# Designing an antibody against a HicA toxin

Our target is a bacterial toxin of the HicA family, the toxic half of a toxin–antitoxin module.

Target sequence: MPKLPHISGREAVRALQKLGFEVARQKGSHIVMKRGSDGCVVPNHPEIKTGTLAGVLRQAGVSADEFIAAL

We start from this antibody Fv: VH: QVQLVQSGAEVRKPGASVTVSCKTSGYTFTDFEFVWVRQAPGQGLEWMGVISAIYDDEYFAQKFKGRVTLTRDTSTSTVFMELSSLRSDDTAIYYCARHNISPFDVSDEDDKEFWGQGTLVTVSS VL: DIVMTQSPLSLPVTPGEAASISCRSSQSPLNLIVPLYVDWYLQKPGQSPQLLIYLNSNRDTGVPHRFSGSGSGTEFTLKISRVEAEDVGVYYCMQSTGDHTFGQGTKVEIK

Predicted structure:
């Protein structure tokens, strides 16, 4: 199982955009993203804890391998 | 109308701790993040940290790591900010703010940013 | 640590005139992996801050159209096309790309 990287919230958003997500709302410290009926919330921090990033990917329905390939 | 109601002014001595509460209306507490910002007298705004129920997420500005604790009580729709090891330069007005972070569609009204009225904390010897 | 530097720090205006406030990030353009974004806040005298502009250029709900934001890279600008008396207060930019850092503020007042 690949190790999730230590990345920023904005880097995570960029990778999810490559996977077809769009930013739906952003005011404050969290970014709401959507892809059709799929959605997720990305914490806009300089570094996201890897456990939090795993939660984002589960909410988005995105595998770790897909996500890492989109970085 | 939505309001964030903060606890009253506090006076503390250096070395003590203080807790400021911020209560919001409604029970969809998990749809919100809560941000804390402070403002020393005659100074600008300083971002302190954020807490939300989603992913048990929290983040603190480097300056405050180790001294600030953010907690939440879902049953009372209240967020608490505790600042420990107080110094005289911690004298400030402390504000909470709320943002809707629901992954579902929200109206423009529901997506509006709301601020508490501010809480003056005075640290004096 | 990113520093957001505002200019000017004090801006006296006559009602009906335009006003412009700049905000510059200390982050090197060579180190920008993702675009830098700023939000703009107004704190009127005796009040809590309020959001005006998010993500460089988007007006928050209910913000008058005389407020506009622009910029990219490390330079950002808030413009008020025709200042009104109710616009007095201190304006802050805040970097919203990972690191949440306020500028030092620009005091706008009627002369």
């Amino acid at each position: 199982m690949p190790k999730l990287p230590h990345i920023s919230g904005r880097e995570a958003v960029r990778a999810l955009q490559k996977l077809g997500f769009e930013v739906a709302r952003q005011k404050g410290s969290h970014i709401v993203m959507k892809r059709g009926s799929d959605g997720c919330v990305v914490p806009n921090h300089p570094e996201i804890k890897t456990g939090t990033l795993a939660g984002v990917l589960r909410q988005a329905g995105v595998s770790a391998d897909e996500f890492i390939a989109a970085l | 109308q939505v309001q964030l109601v903060q606890s009253g002014a506090e006076v503390r001595k250096p070395g003590a701790s203080v807790t400021v509460s911020c209560k919001t209306s409604g029970y969809t507490f998990t749809d919100f993040e809560f941000v804390w910002v402070r403002q020393a007298p005659g100074q600008g705004l300083e971002w302190m940290g954020v807490i939300s129920a989603i992913y048990d997420d929290e983040y603190f500005a480097q300056k405050f790591k180790g001294r600030v604790t953010l907690t939440r009580d879902t049953s009372t729709s209240t967020v608490f900010m505790e600042l420990s090891s107080l110094r005289s330069d911690d004298t400030a007005i402390y504000y909470c703010a709320r943002h809707n972070i629901s992954p579902f569609d929200v109206s423009d009204e529901d997506d509006k940013e709301f601020w508490g009225q501010g809480t003056l904390v005075t640290v004096s010897s | 640590d990113i520093v957001m530097t505002q200019s000017p720090l004090s801006l006296p205006v006559t009602p009906g005139e335009a006003a412009s406030i700049s905000c510059r990030s200390s982050q090197s353009p060579l180190n920008l992996i993702v675009p830098l974004y700023v939000d703009w806040y107004l704190q009127k005298p005796g009040q809590s801050p309020q959001l005006l502009i998010y993500l460089n250029s988007n007006r928050d709900t209910g913000v008058p159209h005389r407020f506009s934001g622009s910029g990219s890279g490390t330079e950002f600008t808030l413009k008020i096309s025709r200042v009104e008396a109710e616009d007095v207060g201190v304006y802050y930019c805040m970097q919203s790309t990972g690191d949440h850092t306020f500028g030092q503020g620009t005091k706008v007042e009627i002369k």

The site centres on the stretch from Arg25 to His30, with its positive charges, and on neighbouring Val41 and Pro43. Beside them lies a helix bearing Thr52, Gly55, Val56 and Gln59.

Target residues have no prefix, while H: and L: mark the antibody's heavy and light chains, each numbered sequentially. Every structure and binding effect here comes from computation rather than measurement. We compare each variant with the template, the best design up to that point.

## 1. H:Y59F

The H:Y59F variant shows essentially unchanged predicted binding. In CDR-H2, phenylalanine rests against His45 and Pro46 just as tyrosine does, so the hydroxyl appears dispensable. We keep the starting template.

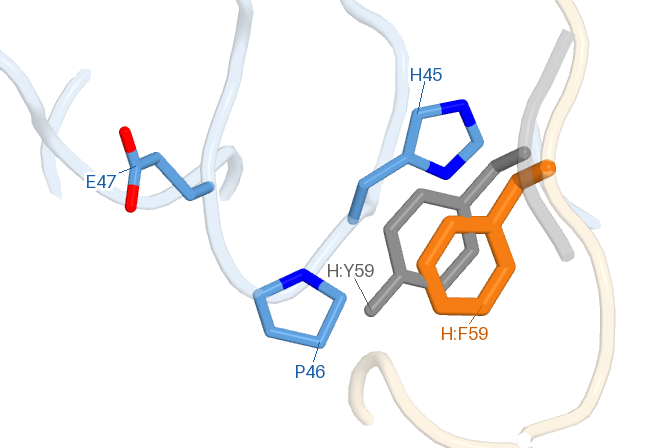
H:Y59F beside His45, Pro46 and Glu47, with the old side chain gray, the new one orange and target residues blue. Throughout, dashed lines are the polar contacts of just the one model drawn; some don't hold up in repeat predictions, and the text doesn't count them.

## 2. L:Y54R

After L:Y54R, the antibody is predicted to bind more loosely. This framework tyrosine lies against Lys27, and arginine puts a positive charge next to that lysine. The salt bridge from L:Asp60 to Lys27 also disappears. Repulsion is a plausible cause, and we drop the replacement.

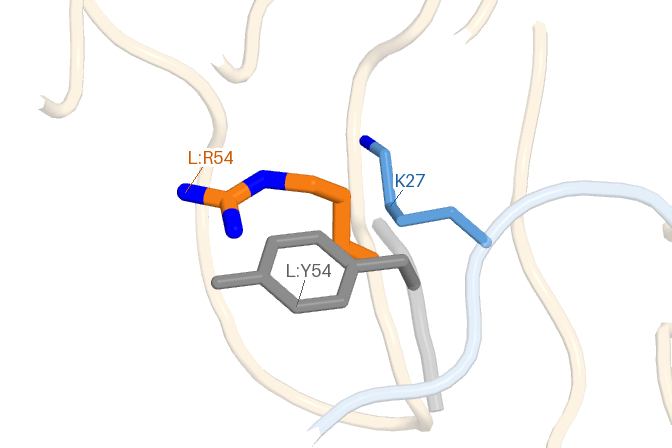
L:Y54R near Lys27, with the old binder laid onto the new pose.

## 3. H:I54G, L:D99W and L:H100F

Next come H:I54G, L:D99W and L:H100F, together predicted to bind far more loosely than the template. Glycine gives up the contact with Val41. In CDR-L3, tryptophan gains packing on Pro46, while phenylalanine stays against Ser29 but loses histidine's hydrogen bond to the Asn44 backbone. H:Tyr55 also loses part of its hold. We cannot single out a cause, and keep none of them.

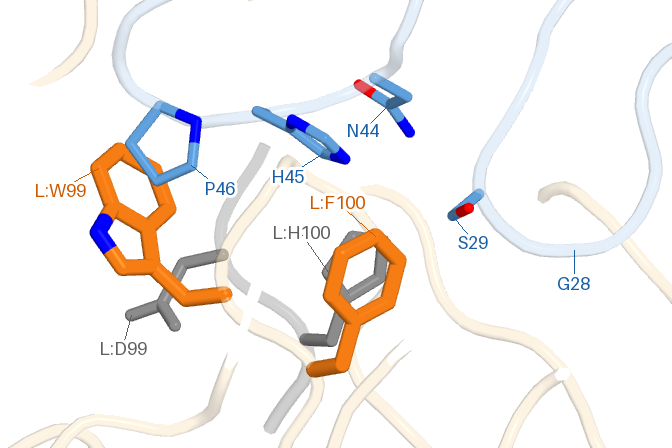
L:H100F and L:D99W with Gly28, Ser29, Asn44, His45 and Pro46.

## 4. H:V50H, L:T97Y and L:G98Q

In this antibody, combining H:V50H, L:T97Y and L:G98Q reduces predicted binding. Where valine only grazes the target, histidine meets Ser29 and His30 and hydrogen-bonds to His45. Tyrosine retains the packing on Arg10 and adds a backbone hydrogen bond, while glutamine finds no steady partner. However, H:Asp57 loses its bond to His30, so the new contacts may come at a price. The template stays.

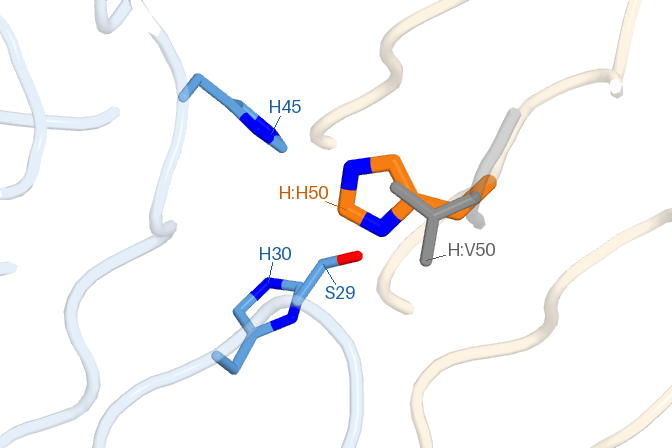
H:V50H with Ser29, His30 and His45.

## 5. H:E113M

The H:E113M variant shows better predicted binding. Neither side chain at this CDR-H3 position makes steady contact with the target. Elsewhere, H:Ser52 settles against His30, H:Asp57 shifts from His30 and Pro43 to Thr52, and H:Ile54 leaves Val41. The effect may be indirect, through loop shape, but the contacts do not establish that. This becomes our template.

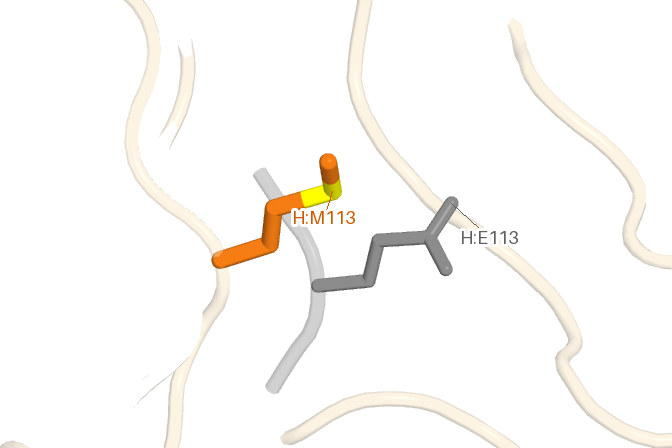
H:E113M, with no target residue close enough to be drawn.

## 6. H:Y55R

After H:Y55R, we expect far looser binding. This CDR-H2 tyrosine packs against Val41, Pro43, Thr52, Gly55 and Val56, and hydrogen-bonds to Gln59 and the Val41 backbone. Arginine preserves only the bond to Gln59. A flexible, charged side chain seems a poor substitute for a ring on this largely nonpolar patch, so tyrosine stays.

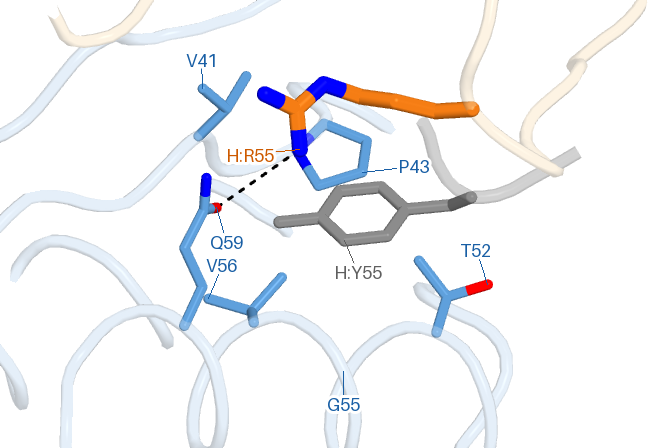
H:Y55R with Val41, Pro43, Thr52, Gly55, Val56 and Gln59.

## 7. H:Y55I, H:N100Y and L:L55I

Now take H:Y55I, H:N100Y and L:L55I, a combination predicted to be looser than the template. H:Ile55 packs on His30, Val41, Pro43 and Val56, but misses Thr52, Gly55 and tyrosine's hydrogen bonds. H:Tyr100 trades a backbone hydrogen bond to Arg25 for packing, and L:Ile55 still touches Gln26. Losing H:Tyr55 is a reasonable suspect, though it is not isolated here. We discard the set.

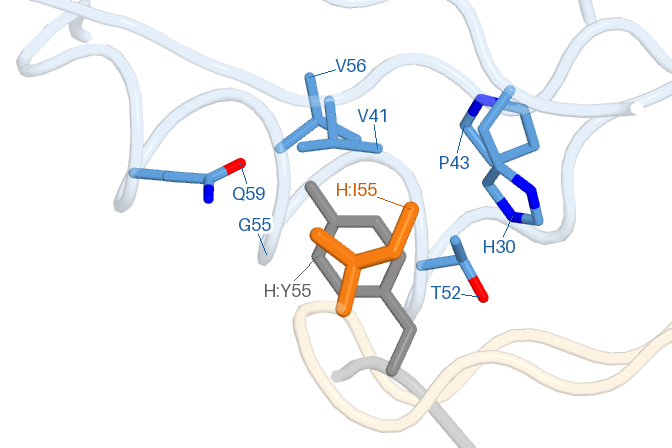
H:Y55I with His30, Val41, Pro43, Thr52, Gly55, Val56 and Gln59.

## 8. H:E58D

In this template, H:E58D reduces predicted binding. The shorter CDR-H2 acid keeps the salt bridge to Lys49 and even adds a backbone hydrogen bond to it. Farther away, some contacts form while packing on His30, Gly28 and Gly39 is lost. The local contacts do not explain the decline, and glutamate remains in the template.

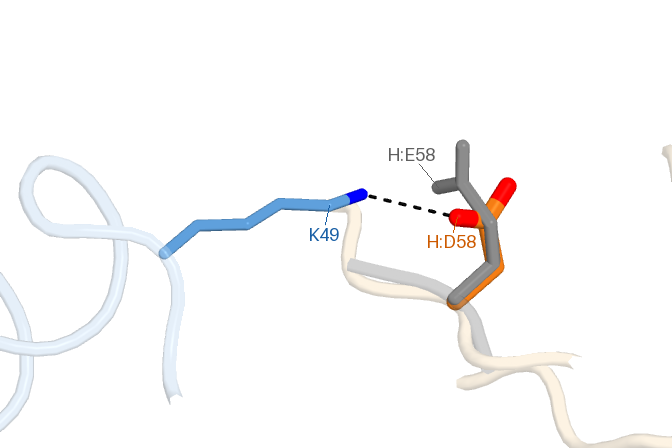
H:E58D beside Lys49.

## 9. H:P103A

The H:P103A variant shows about the same predicted binding. Proline in CDR-H3 touches Gly39 and Cys40, whereas alanine reaches only Gly39. The ring apparently contributes little that the interface cannot spare, but with no gain we leave the template alone.

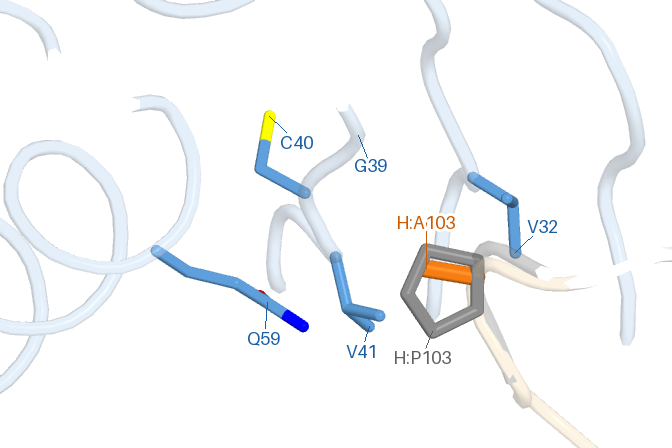
H:P103A with Val32, Gly39, Cys40, Val41 and Gln59.

## 10. H:S102D

After H:S102D, the modelled binding is looser. You might expect an acid to suit nearby Arg25, but aspartate keeps the same backbone hydrogen bond as serine and forms no salt bridge. Perhaps an unpaired charge is costly in this already acidic CDR-H3, although the contacts cannot tell us. We retain serine.

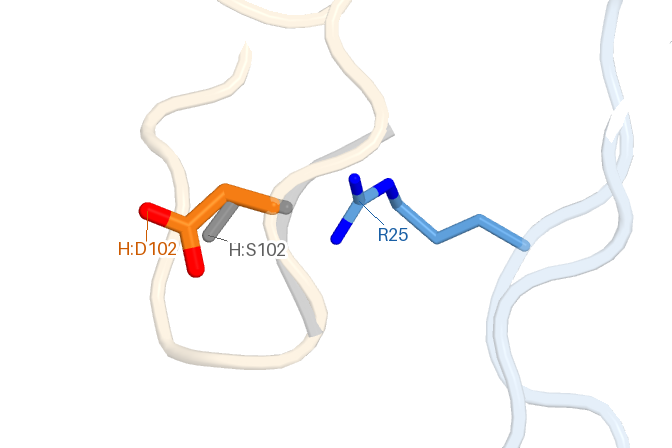
H:S102D beside Arg25.

## 11. H:Y55M

Consider H:Y55M, which is predicted to be far looser than the template. Methionine touches His30, Val41 and Pro43, but loses the helix contacts and the hydrogen bond to the Val41 backbone. Alongside arginine and isoleucine, this suggests that neither polarity nor hydrophobicity alone is enough. Tyrosine offers a broad ring and a hydroxyl together, and we keep it.

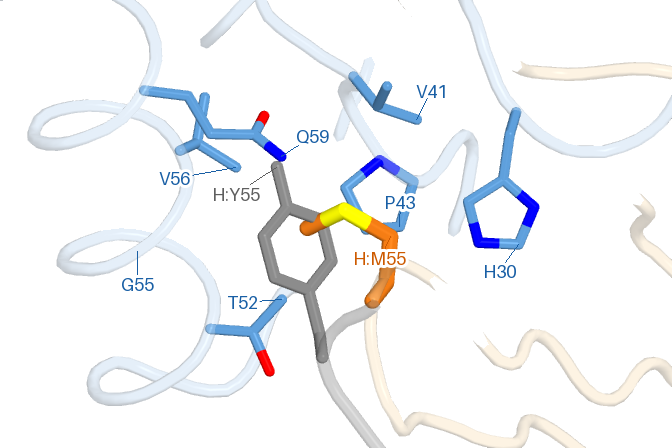
H:Y55M with His30, Val41, Pro43, Thr52, Gly55, Val56 and Gln59.

## 12. H:D57S, H:V106I and L:T97S

In this antibody, H:D57S with H:V106I and L:T97S reduces predicted binding. H:Ser57 only brushes the target, giving up aspartate's hydrogen bond and packing with Thr52. Isoleucine meets Arg25 as valine does, and light-chain position 97 remains marginal. The lost aspartate is the most visible explanation, but remains an inference. The template is unchanged.

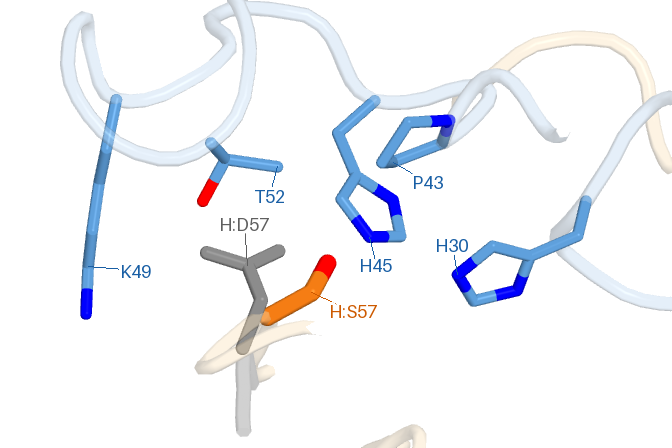
H:D57S with His30, Pro43, His45, Lys49 and Thr52.

## 13. H:D111N, L:L55F and L:T97S

The variant with H:D111N, L:L55F and L:T97S shows poorer predicted binding. Asparagine in CDR-H3 keeps the backbone hydrogen bond to Lys27 but, being neutral, loses the salt bridges to Arg25 and Lys27. Phenylalanine still meets Gln26, and serine loses a faint contact with Arg10. The missing charge probably matters, though the other replacements may contribute. None is carried forward.

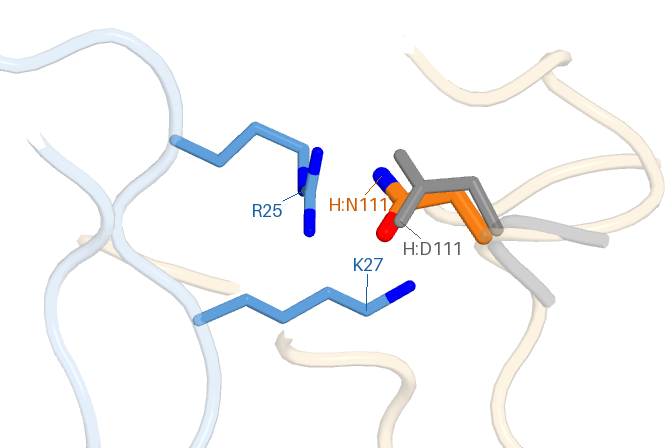
H:D111N with Arg25 and Lys27.

## 14. H:D56G, H:E58D and L:Y37N

After H:D56G, H:E58D and L:Y37N, the antibody is predicted to bind more tightly. Position 56 has no steady target contact either way, H:Asp58 gives up the Lys49 salt bridge, and L:Asn37 loses tyrosine's slight touch on Arg10. Meanwhile, H:Asp57 exchanges its hydrogen bond to Thr52 for one to His30 and regains Pro43.

Glycine may let CDR-H2 settle differently, but no replacement can take individual credit. Since H:E58D alone lowers predicted binding, context seems to matter. The whole set enters the template.

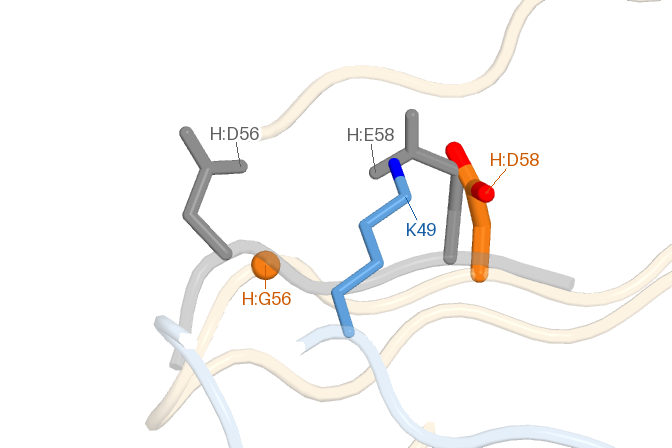
H:E58D and H:D56G, shown with Lys49.

## 15. H:I54T, H:I101L and L:P35V

Turning to H:I54T, H:I101L and L:P35V, we find binding predicted to be looser than the template's. Threonine skims Gln59 as isoleucine does, leucine preserves packing on His30 and Val41, and valine loses proline's slight contact with Arg10. Elsewhere, CDR-L1 gains contacts, but H:Glu33 loses its bond to the His30 backbone, H:Ser52 leaves His30 and H:Tyr55 leaves Pro43. Those shifts may be the cost, and we decline the set.

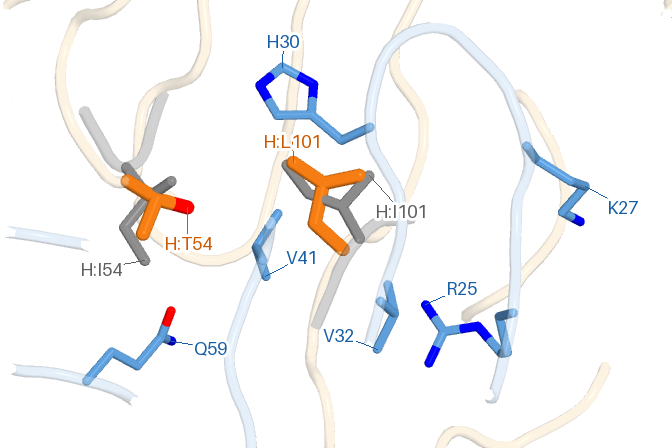
H:I101L and H:I54T with Arg25, Lys27, His30, Val32, Val41 and Gln59.

## 16. H:E33F, H:F104S and L:Y54E

In this template, H:E33F with H:F104S and L:Y54E greatly reduces predicted binding. The CDR-H1 glutamate hydrogen-bonds to the Ser29 and His30 backbone and to the His30 side chain, whereas phenylalanine merely packs on Lys27 and His30. H:Ser104 loses the backbone bond to Arg25. L:Glu54 trades packing on Gln26 and Lys27 for a salt bridge to Lys27, which does not rescue the combination. The lost glutamate network is a plausible cause, though not an isolated one. The template stands.

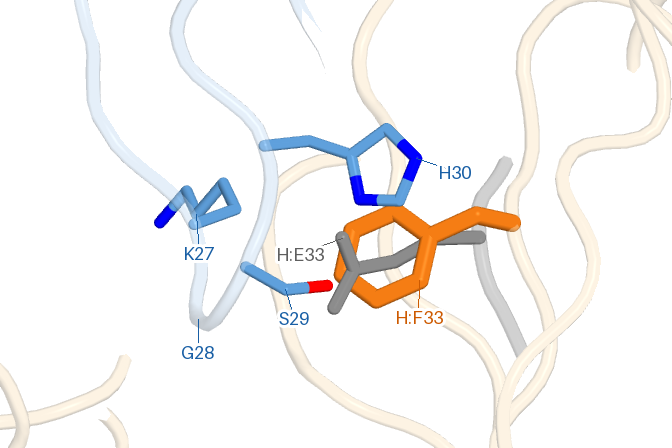
H:E33F with Lys27, Gly28, Ser29 and His30.

## What this target wants

The best design is variant 14, carrying H:D56G, H:E58D, H:E113M and L:Y37N. Its predicted binding is far better than the starting antibody's, and its interface is modelled with confidence.

Final sequence: VH: QVQLVQSGAEVRKPGASVTVSCKTSGYTFTDFEFVWVRQAPGQGLEWMGVISAIYGDDYFAQKFKGRVTLTRDTSTSTVFMELSSLRSDDTAIYYCARHNISPFDVSDEDDKMFWGQGTLVTVSS VL: DIVMTQSPLSLPVTPGEAASISCRSSQSPLNLIVPLNVDWYLQKPGQSPQLLIYLNSNRDTGVPHRFSGSGSGTEFTLKISRVEAEDVGVYYCMQSTGDHTFGQGTKVEIK

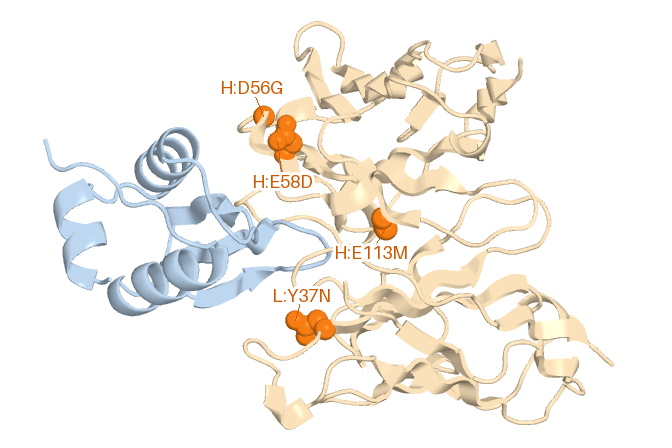
The whole final complex, with the target pale blue, the binder pale orange and side chains that differ from the start as orange spheres.

The predictions most clearly favor tyrosine at H:55, spanning Val41, Pro43 and the helix while making hydrogen bonds. With evidence only from combined replacements, they also favor acids at H:33 for the Ser29–His30 loop, H:57 for His30 and His45, and H:111 for Arg25 and Lys27.

Around these, the model has H:Asp105 pairing with Lys34, L:Asp60 with Lys27, and the CDR-H3 backbone hydrogen-bonding to Arg25. H:Ile101 supplies nonpolar packing on His30 and Val41. Either tyrosine or phenylalanine serves at H:59, and H:103 tolerates alanine.

The predictions argue against replacing H:Tyr55, placing a positive charge beside Lys27, or adding an acid at H:102 simply because Arg25 is near. The modelled gains come from positions with little or no direct contact in the final complex, so they favor preserving the central contacts while exploring the loop residues around them.